# Nanobody variants against a Bdellovibrionales protein

The target was the organic solvent tolerance-like N-terminal domain-containing protein from unclassified Bdellovibrionales.

Target sequence: MKKLFFIISLLTISTLTLAQTQSVLVDCRPAWGPMGGSIVTLKGDLDLTDLDTGAKQAEGELMVIISDAMDGIILNQTAQFVGQYENIDGKASATVDTTINGVDVVAKINFSDKNLSRLEYKGRSHRMNCAK

Starting nanobody (VHH), numbered sequentially along the chain: QVQLVESGGGLVQAGGSLRLSCAASGFTFSNARMRWYRQAPGKEREWVAAITWDKGNTYYADSVKGRFTISRDNAKNTVYLQMNSLKPEDTAVYYCNVVEYVEELIVPNYWGQGTQVTVSA

Computed backbone of the complex, before any changes:
């Protein structure tokens, strides 16, 4: 009978091993609005890790596309996003960001409510639907 | 039961090439998104490349675009990373990773043991 958890816990306090990671699929689609708006796609996986500090980390590569009728394609890039997640009563959300060409891109992702997700870029907040 | 076994790492001079392989088993490979990550000593793990299951679309970190190519062979349940024009900053342990698409909100992902790549100046 192997009793590994106790020894590893004491000997690896300064290492990056043993973190448990799970993933959530991000598949955000354009959100319908009465006044129209930009078209946002955000797609990829976020890896969710509970760190030893108690922090709830989210990180992963996401493809982001923003376009609208006036400007065409405003952003079209895949990048590594990093941030945090919450899972309250089975309702998960994440706030993650990256920097693209010196400009922050912030994704506020709600997996339960089709109306609450936003992509923020260059001072604008774009609606998207990330609900399952 | 998911197993990922990386191979093909080694020591190579700057400007050289290596091809990494990841043999996969224990899941439906053709339905899985496959990814490569790397971790240099004393640094955080970083994403390198990904390939989707459906059309085999490929994605790369900016630091490797134009030099690395990810590919898959569904008949062999194997994903590859062709690494060209290698630089000393590419030195790391390279990990294969899978997230199997399911209709669950949160799913486990799986990691291989890693293969060492060392690029000398």

All structures here were modelled, so every effect on binding is a prediction rather than a measurement.

## 1. L105V

Binder L105, in CDR3, rested against target V24, F111 and K132. Judged against the starting design, L105V conferred improved predicted binding and became the running best. Valine kept F111 and K132 but lost V24, while neighbouring binder I106 gained target A92. The shorter hydrophobic side chain may have let the loop settle closer.

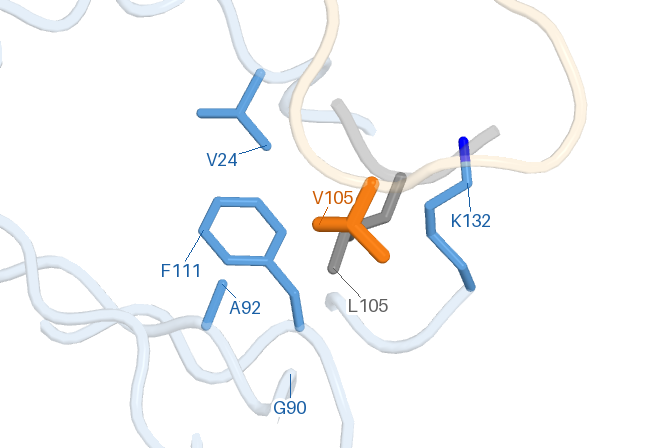
L105V near target V24, A92, F111 and K132, with the old side chain gray, the new one orange and target residues blue. Here and below, any dashes link polar atoms that lie close in one sampled model; only those that persist from model to model count as bonds in the text.

## 2. Y59L, V105M and N109G

Binder Y59 (CDR2) touched target M63, V105 touched F111 and K132, and N109 (CDR3) hydrogen-bonded to T21, Q22 and S23. With these mutations, predicted binding worsened sharply, and the variant was dropped. No reliable complex emerged. Glycine removes a polar side chain and loosens the backbone, but its effect could not be separated from the others.

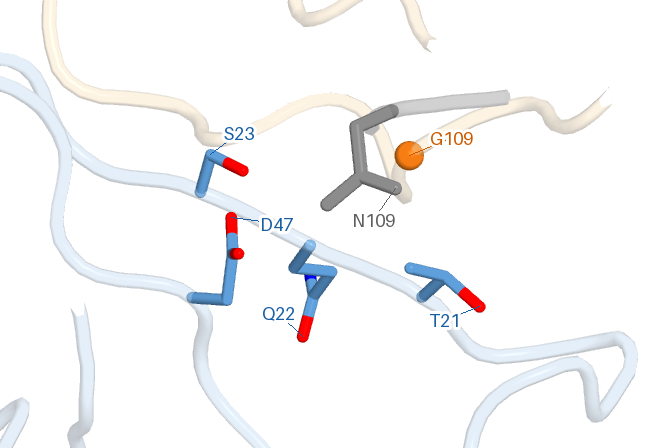
N109G overlaid on the earlier pose, near target T21, Q22, S23 and D47.

## 3. V107N

Binder V107, in CDR3, made a backbone-to-backbone hydrogen bond with target S23. Under V107N, the modelled interaction was strongly disfavoured, and valine stayed. The binder's position became uncertain. Asparagine can make the same backbone bond, so the contacts did not explain the loss.

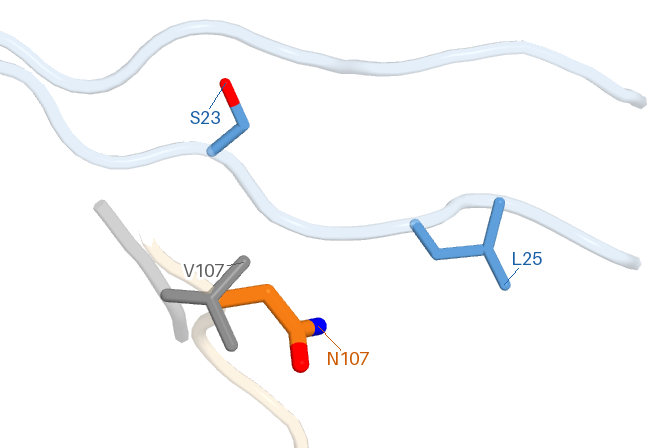
V107N beside target S23 and L25.

## 4. Y59L, V105A and I106T

Binder Y59 contacted target M63, V105 met F111 and K132, and I106 lay among Q22, L48, N87 and A92. Together, the mutations yielded a much looser predicted binder and were discarded. The variant could not be placed reliably. Reduced hydrophobic surface at adjacent CDR3 positions was a plausible cause, though no mutation was isolated.

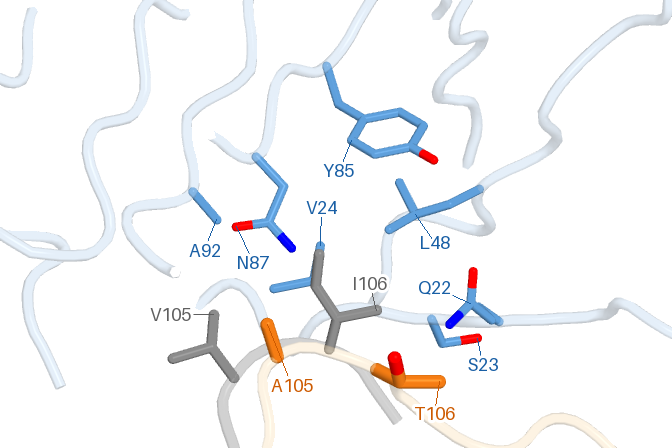
I106T and V105A overlaid on the earlier pose, near target Q22, V24, L48 and A92.

## 5. R33Y, I106V and V107N

Binder R33, in CDR1, formed a salt bridge with target D45. I106 touched Q22, L48, N87 and A92, and V107 bonded to the S23 backbone. The combination hurt predicted binding badly and was not kept. No dependable binding mode was found. Tyrosine cannot form the salt bridge, but any of the mutations might have contributed.

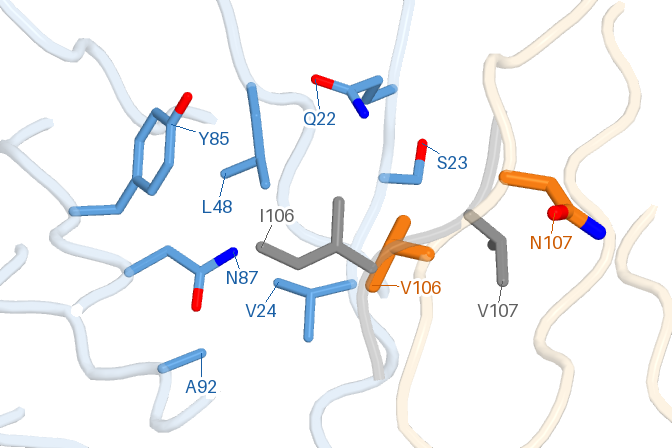
I106V and V107N overlaid on the earlier pose, near target Q22, S23, L48 and A92.

## 6. E104L

Binder E104, in CDR3, only grazed target K132. Judged against the running best, E104L conferred greatly diminished predicted binding and was dropped. The model gave no trustworthy arrangement. Glutamate may have offered a useful attraction to the lysine, although so faint a contact hardly explained so large a loss.

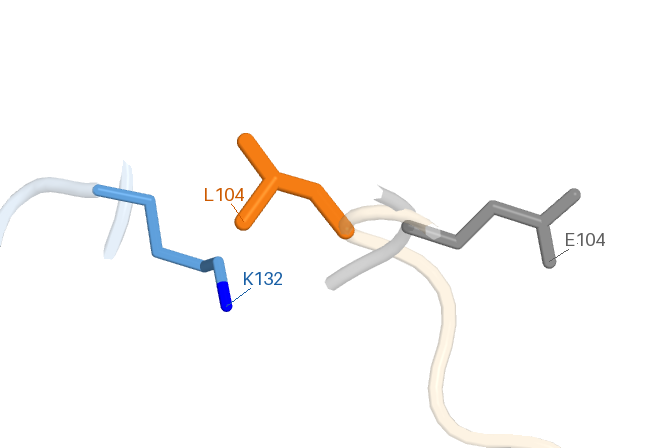
E104L overlaid on the earlier pose, near target K132.

## 7. V105N

Binder V105 sat against target F111 and K132. With V105N, predicted binding worsened greatly, so valine remained. The complex could not be modelled with confidence. Leucine and valine had both fitted here, suggesting that a polar amide was poorly suited to the nonpolar surface around F111.

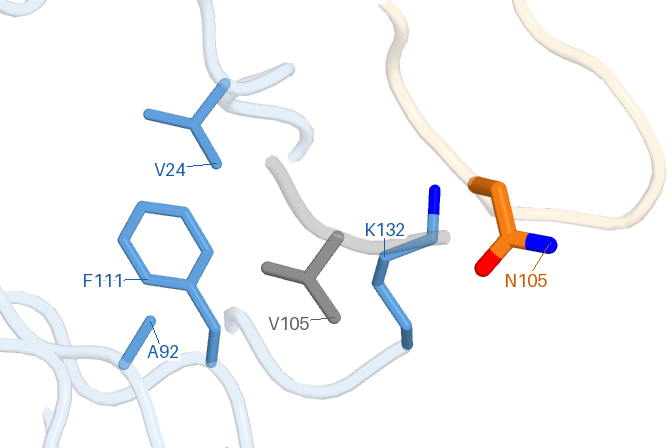
V105N overlaid on the earlier pose, near target V24, A92, F111 and K132.

## 8. I106V

Binder I106 nestled among target Q22, L48, N87 and A92. Under I106V alone, the modelled interaction was heavily disfavoured, and the running best stood. No convincing placement emerged. Losing a methyl group may have weakened the packing in this particular background, but the contacts did not account for the size of the drop.

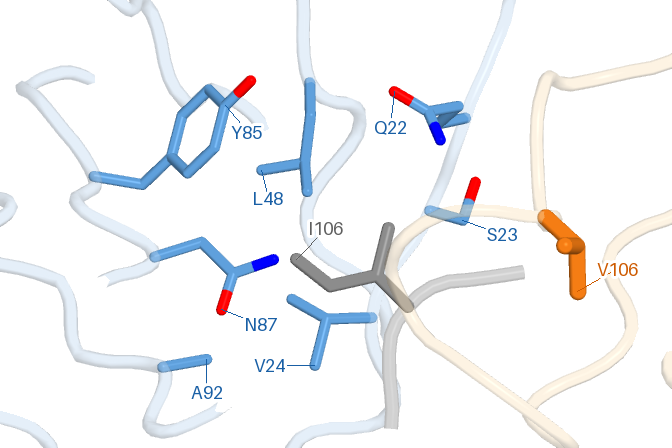
I106V overlaid on the earlier pose, near target Q22, L48, N87 and A92.

## 9. R35K

Binder R35, in CDR1, formed salt bridges with target D45 and D47. R35K yielded a far looser predicted binder and was set aside. Its placement on the target was unresolved. Lysine keeps the charge, so arginine's reach and broad guanidinium group probably mattered for spanning the aspartates.

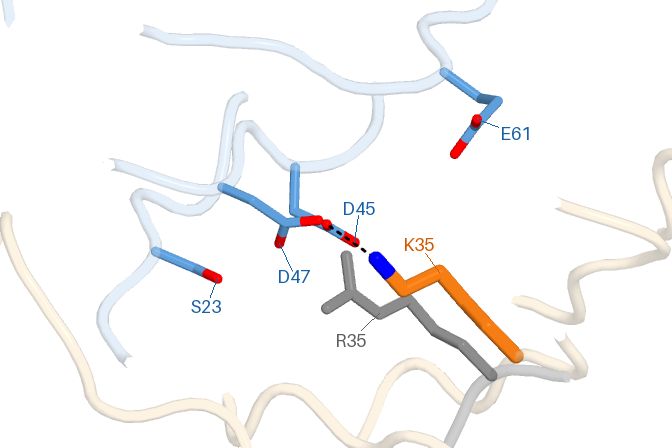
R35K near target S23, D45, D47 and E61.

## 10. Y101R

Binder Y101, in CDR3, lay against target V24, L25 and D45, hydrogen-bonding to D45 and the V24 backbone. The Y101R change severely hurt predicted binding, and tyrosine was retained. No reliable complex formed in the model. Arginine could in principle pair with D45, but probably could not replace a rigid ring that combined packing with hydrogen bonding.

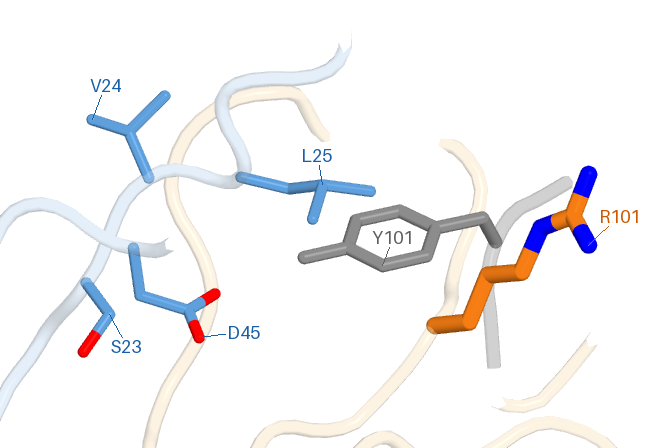
Y101R near target S23, V24, L25 and D45.

## 11. T52W

Binder T52, in CDR2, had no lasting contact with the target. Judged against the running best, T52W conferred improved predicted binding and was carried forward. Tryptophan reached target L25, D27 and K43. Its large ring apparently covered surface that threonine was too short to meet.

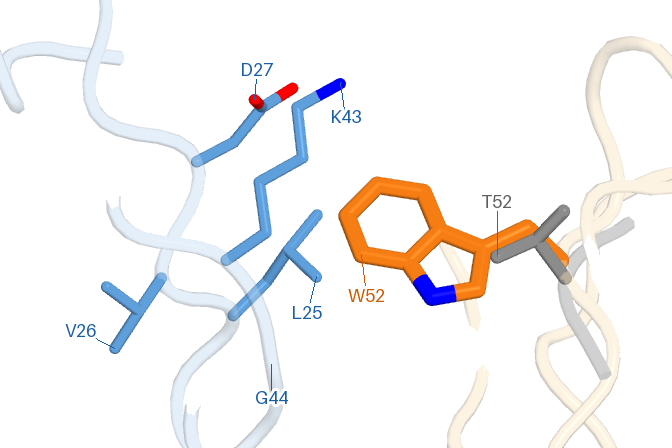
T52W near target L25, D27 and K43.

## 12. M34F, I106V and V107N

Binder M34, in CDR1, made no persistent target contact. I106 touched target Q22, L48, N87 and A92, and V107 bonded to the S23 backbone. With these mutations, predicted binding improved, and all three entered the running best.

F34 stayed off the target, V106 met Q22, V24, L48 and Y85, and N107 kept the backbone bond. Binder R35 gained a hydrogen bond to S23 and packing against D45, and Y101 gained S23. Meanwhile, binder R33, W52 and Y59 lost touch with target G44, K43 and M63, respectively.

I106V and V107N had each fared badly alone, before W52 was present. Their effects therefore seemed to depend on context, and no single mutation could be credited.

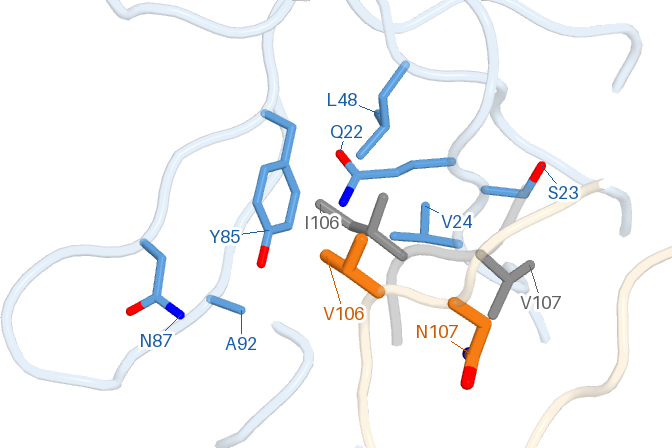
I106V and V107N near target Q22, S23, V24, L48 and Y85.

## 13. N109K

Binder N109 lay against target T21, bonded to its backbone and also hydrogen-bonded to S23. Under N109K, the modelled interaction was strongly disfavoured, so asparagine stayed. The binder had no dependable placement. A long, charged lysine probably could not reproduce the compact amide's bonding geometry.

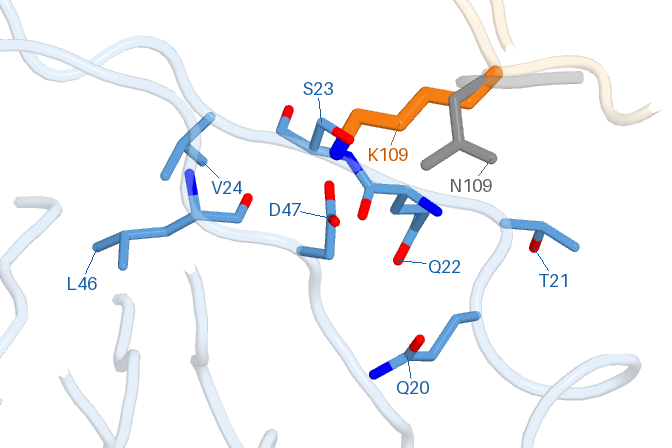
N109K overlaid on the earlier pose, near target T21, Q22, S23 and D47.

## 14. E103R

Binder E103, in CDR3, just brushed target K132. E103R yielded a much looser predicted binder and was discarded. Arginine found no stable partner, and the binder shifted. Binder V99 gained target S23, but Y101 lost it, and R35 lost its S23 hydrogen bond and D45 packing. Reversing the charge near K132 may have displaced the loop.

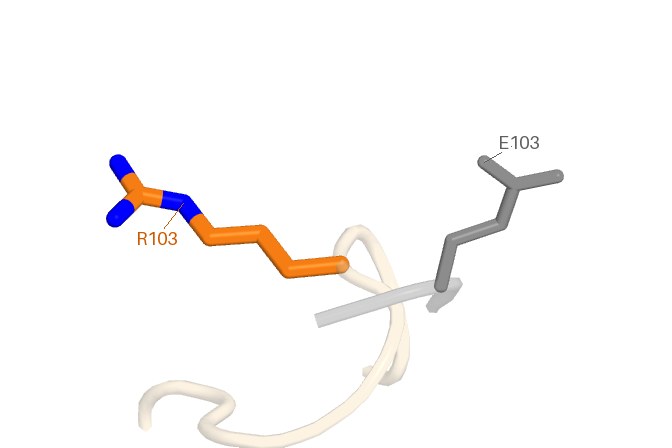
E103R with the old binder overlaid on the new pose and no target residue close enough to draw.

## 15. R33K

Binder R33 pressed against target D45 and formed a salt bridge with it. The R33K change hurt predicted binding greatly and was not kept. Lysine retained the salt bridge but not the packing, while binder R35 lost its D45 contacts and S23 hydrogen bond. This suggested that the arginines worked as a unit that charge alone could not sustain.

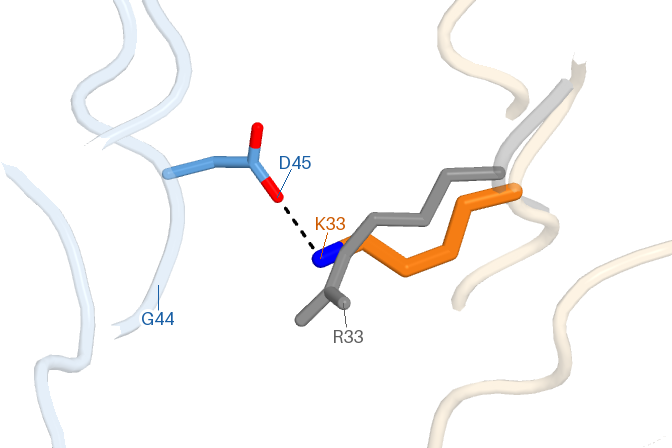
R33K near target G44 and D45.

## 16. V106Y

Binder V106 sat among target Q22, V24, L48 and Y85. Judged against the running best, V106Y conferred sharply diminished predicted binding, and valine remained. Tyrosine kept those partners and added K56, but the binder moved. Binder R33 and R35 lost their packing against D45, and R35 its S23 hydrogen bond. The bulky ring probably levered the binder out of position.

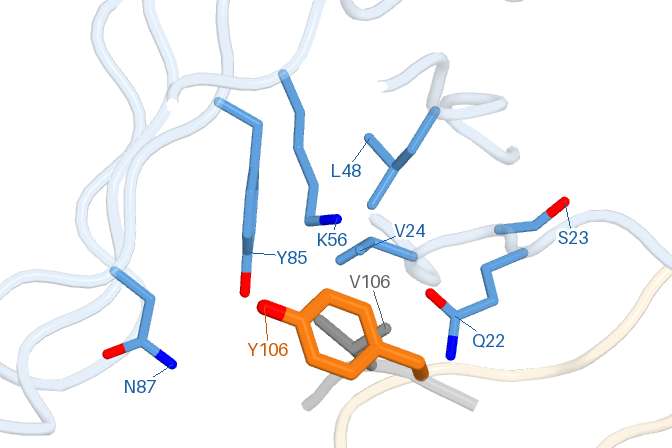
V106Y near target Q22, V24, L48, K56 and Y85.

## 17. R35S, E103D and P108T

Binder R35 engaged target S23, D45 and D47. In CDR3, E103 lightly touched K132, and P108 skimmed T21 and Q22. With these mutations, predicted binding worsened steeply, and the variant was dropped. No credible complex was obtained. Losing the R35 salt bridges was a likely contributor, given the R35K result, but the other mutations were not tested separately.

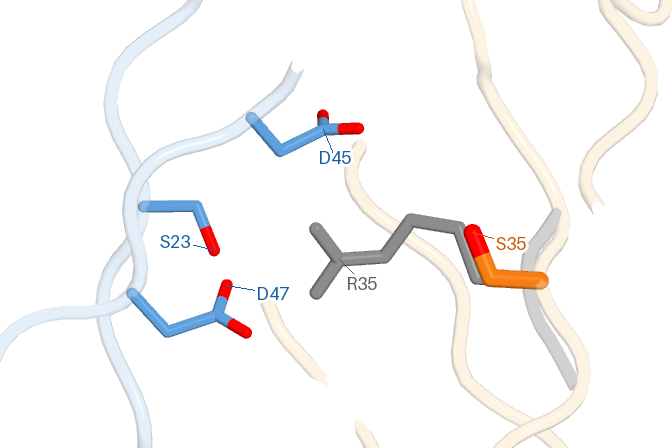
R35S overlaid on the earlier pose, near target S23, D45 and D47.

## 18. V102I

The backbone of binder V102, in CDR3, hydrogen-bonded to target K132. Under V102I, the modelled interaction was disfavoured, and the running best stood. Isoleucine kept that bond, so the contacts left the decline unexplained.

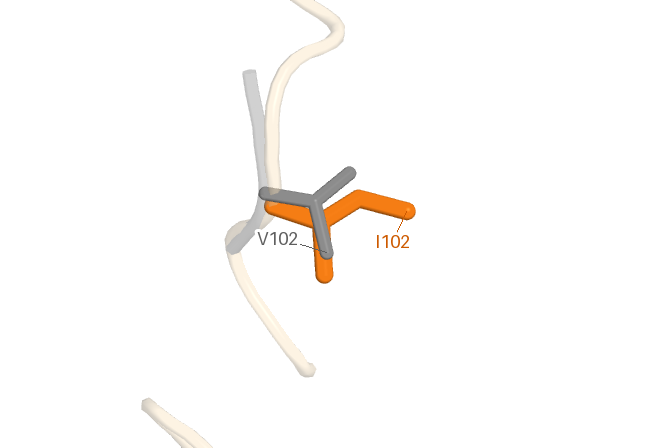
V102I, with no target residue close enough to draw.

## The overall best design

Variant 12 was the best design, carrying M34F, T52W, L105V, I106V and V107N. Its predicted binding was far better than that of the start, and its interface was modelled with confidence.

Final sequence: QVQLVESGGGLVQAGGSLRLSCAASGFTFSNARFRWYRQAPGKEREWVAAIWWDKGNTYYADSVKGRFTISRDNAKNTVYLQMNSLKPEDTAVYYCNVVEYVEEVVNPNYWGQGTQVTVSA

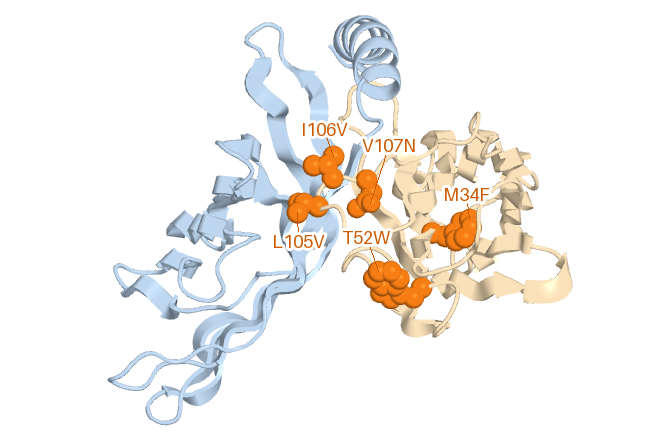
The final complex, with the target pale blue, the binder pale orange and side chains that differ from the start as orange spheres.

## What the predictions favoured

The predictions favoured a CDR3 running along target T21 to L25. Binder N107 and N109 supplied backbone hydrogen bonds, and N109 also bonded to S23. Positions 105 and 106 suited compact hydrophobic side chains, with V105 finally meeting target V24, A92 and F111, and V106 meeting Q22, V24, L48 and Y85. Valine at 106 and asparagine at 107 were favoured only together, alongside F34 and W52.

Target D45 and D47 called for arginines at binder 33 and 35, supported by binder Y37 bonding to D47. Aromatic rings were favoured over target L25, with tyrosine at 101 also bonding to D45 and tryptophan at 52 extending the contact. Near target K132, the models preferred V102 and the glutamates at 103 and 104. Binder framework residues R45, W47 and W111 also touched the target but were never varied.

The predictions argued against lysine at 33, 35 or 109, arginine at 101 or 103, leucine at 104, a polar amide at 105 and a bulky ring at 106. Neither a conserved charge nor an added contact was enough when the network around target S23 and D45 was disturbed.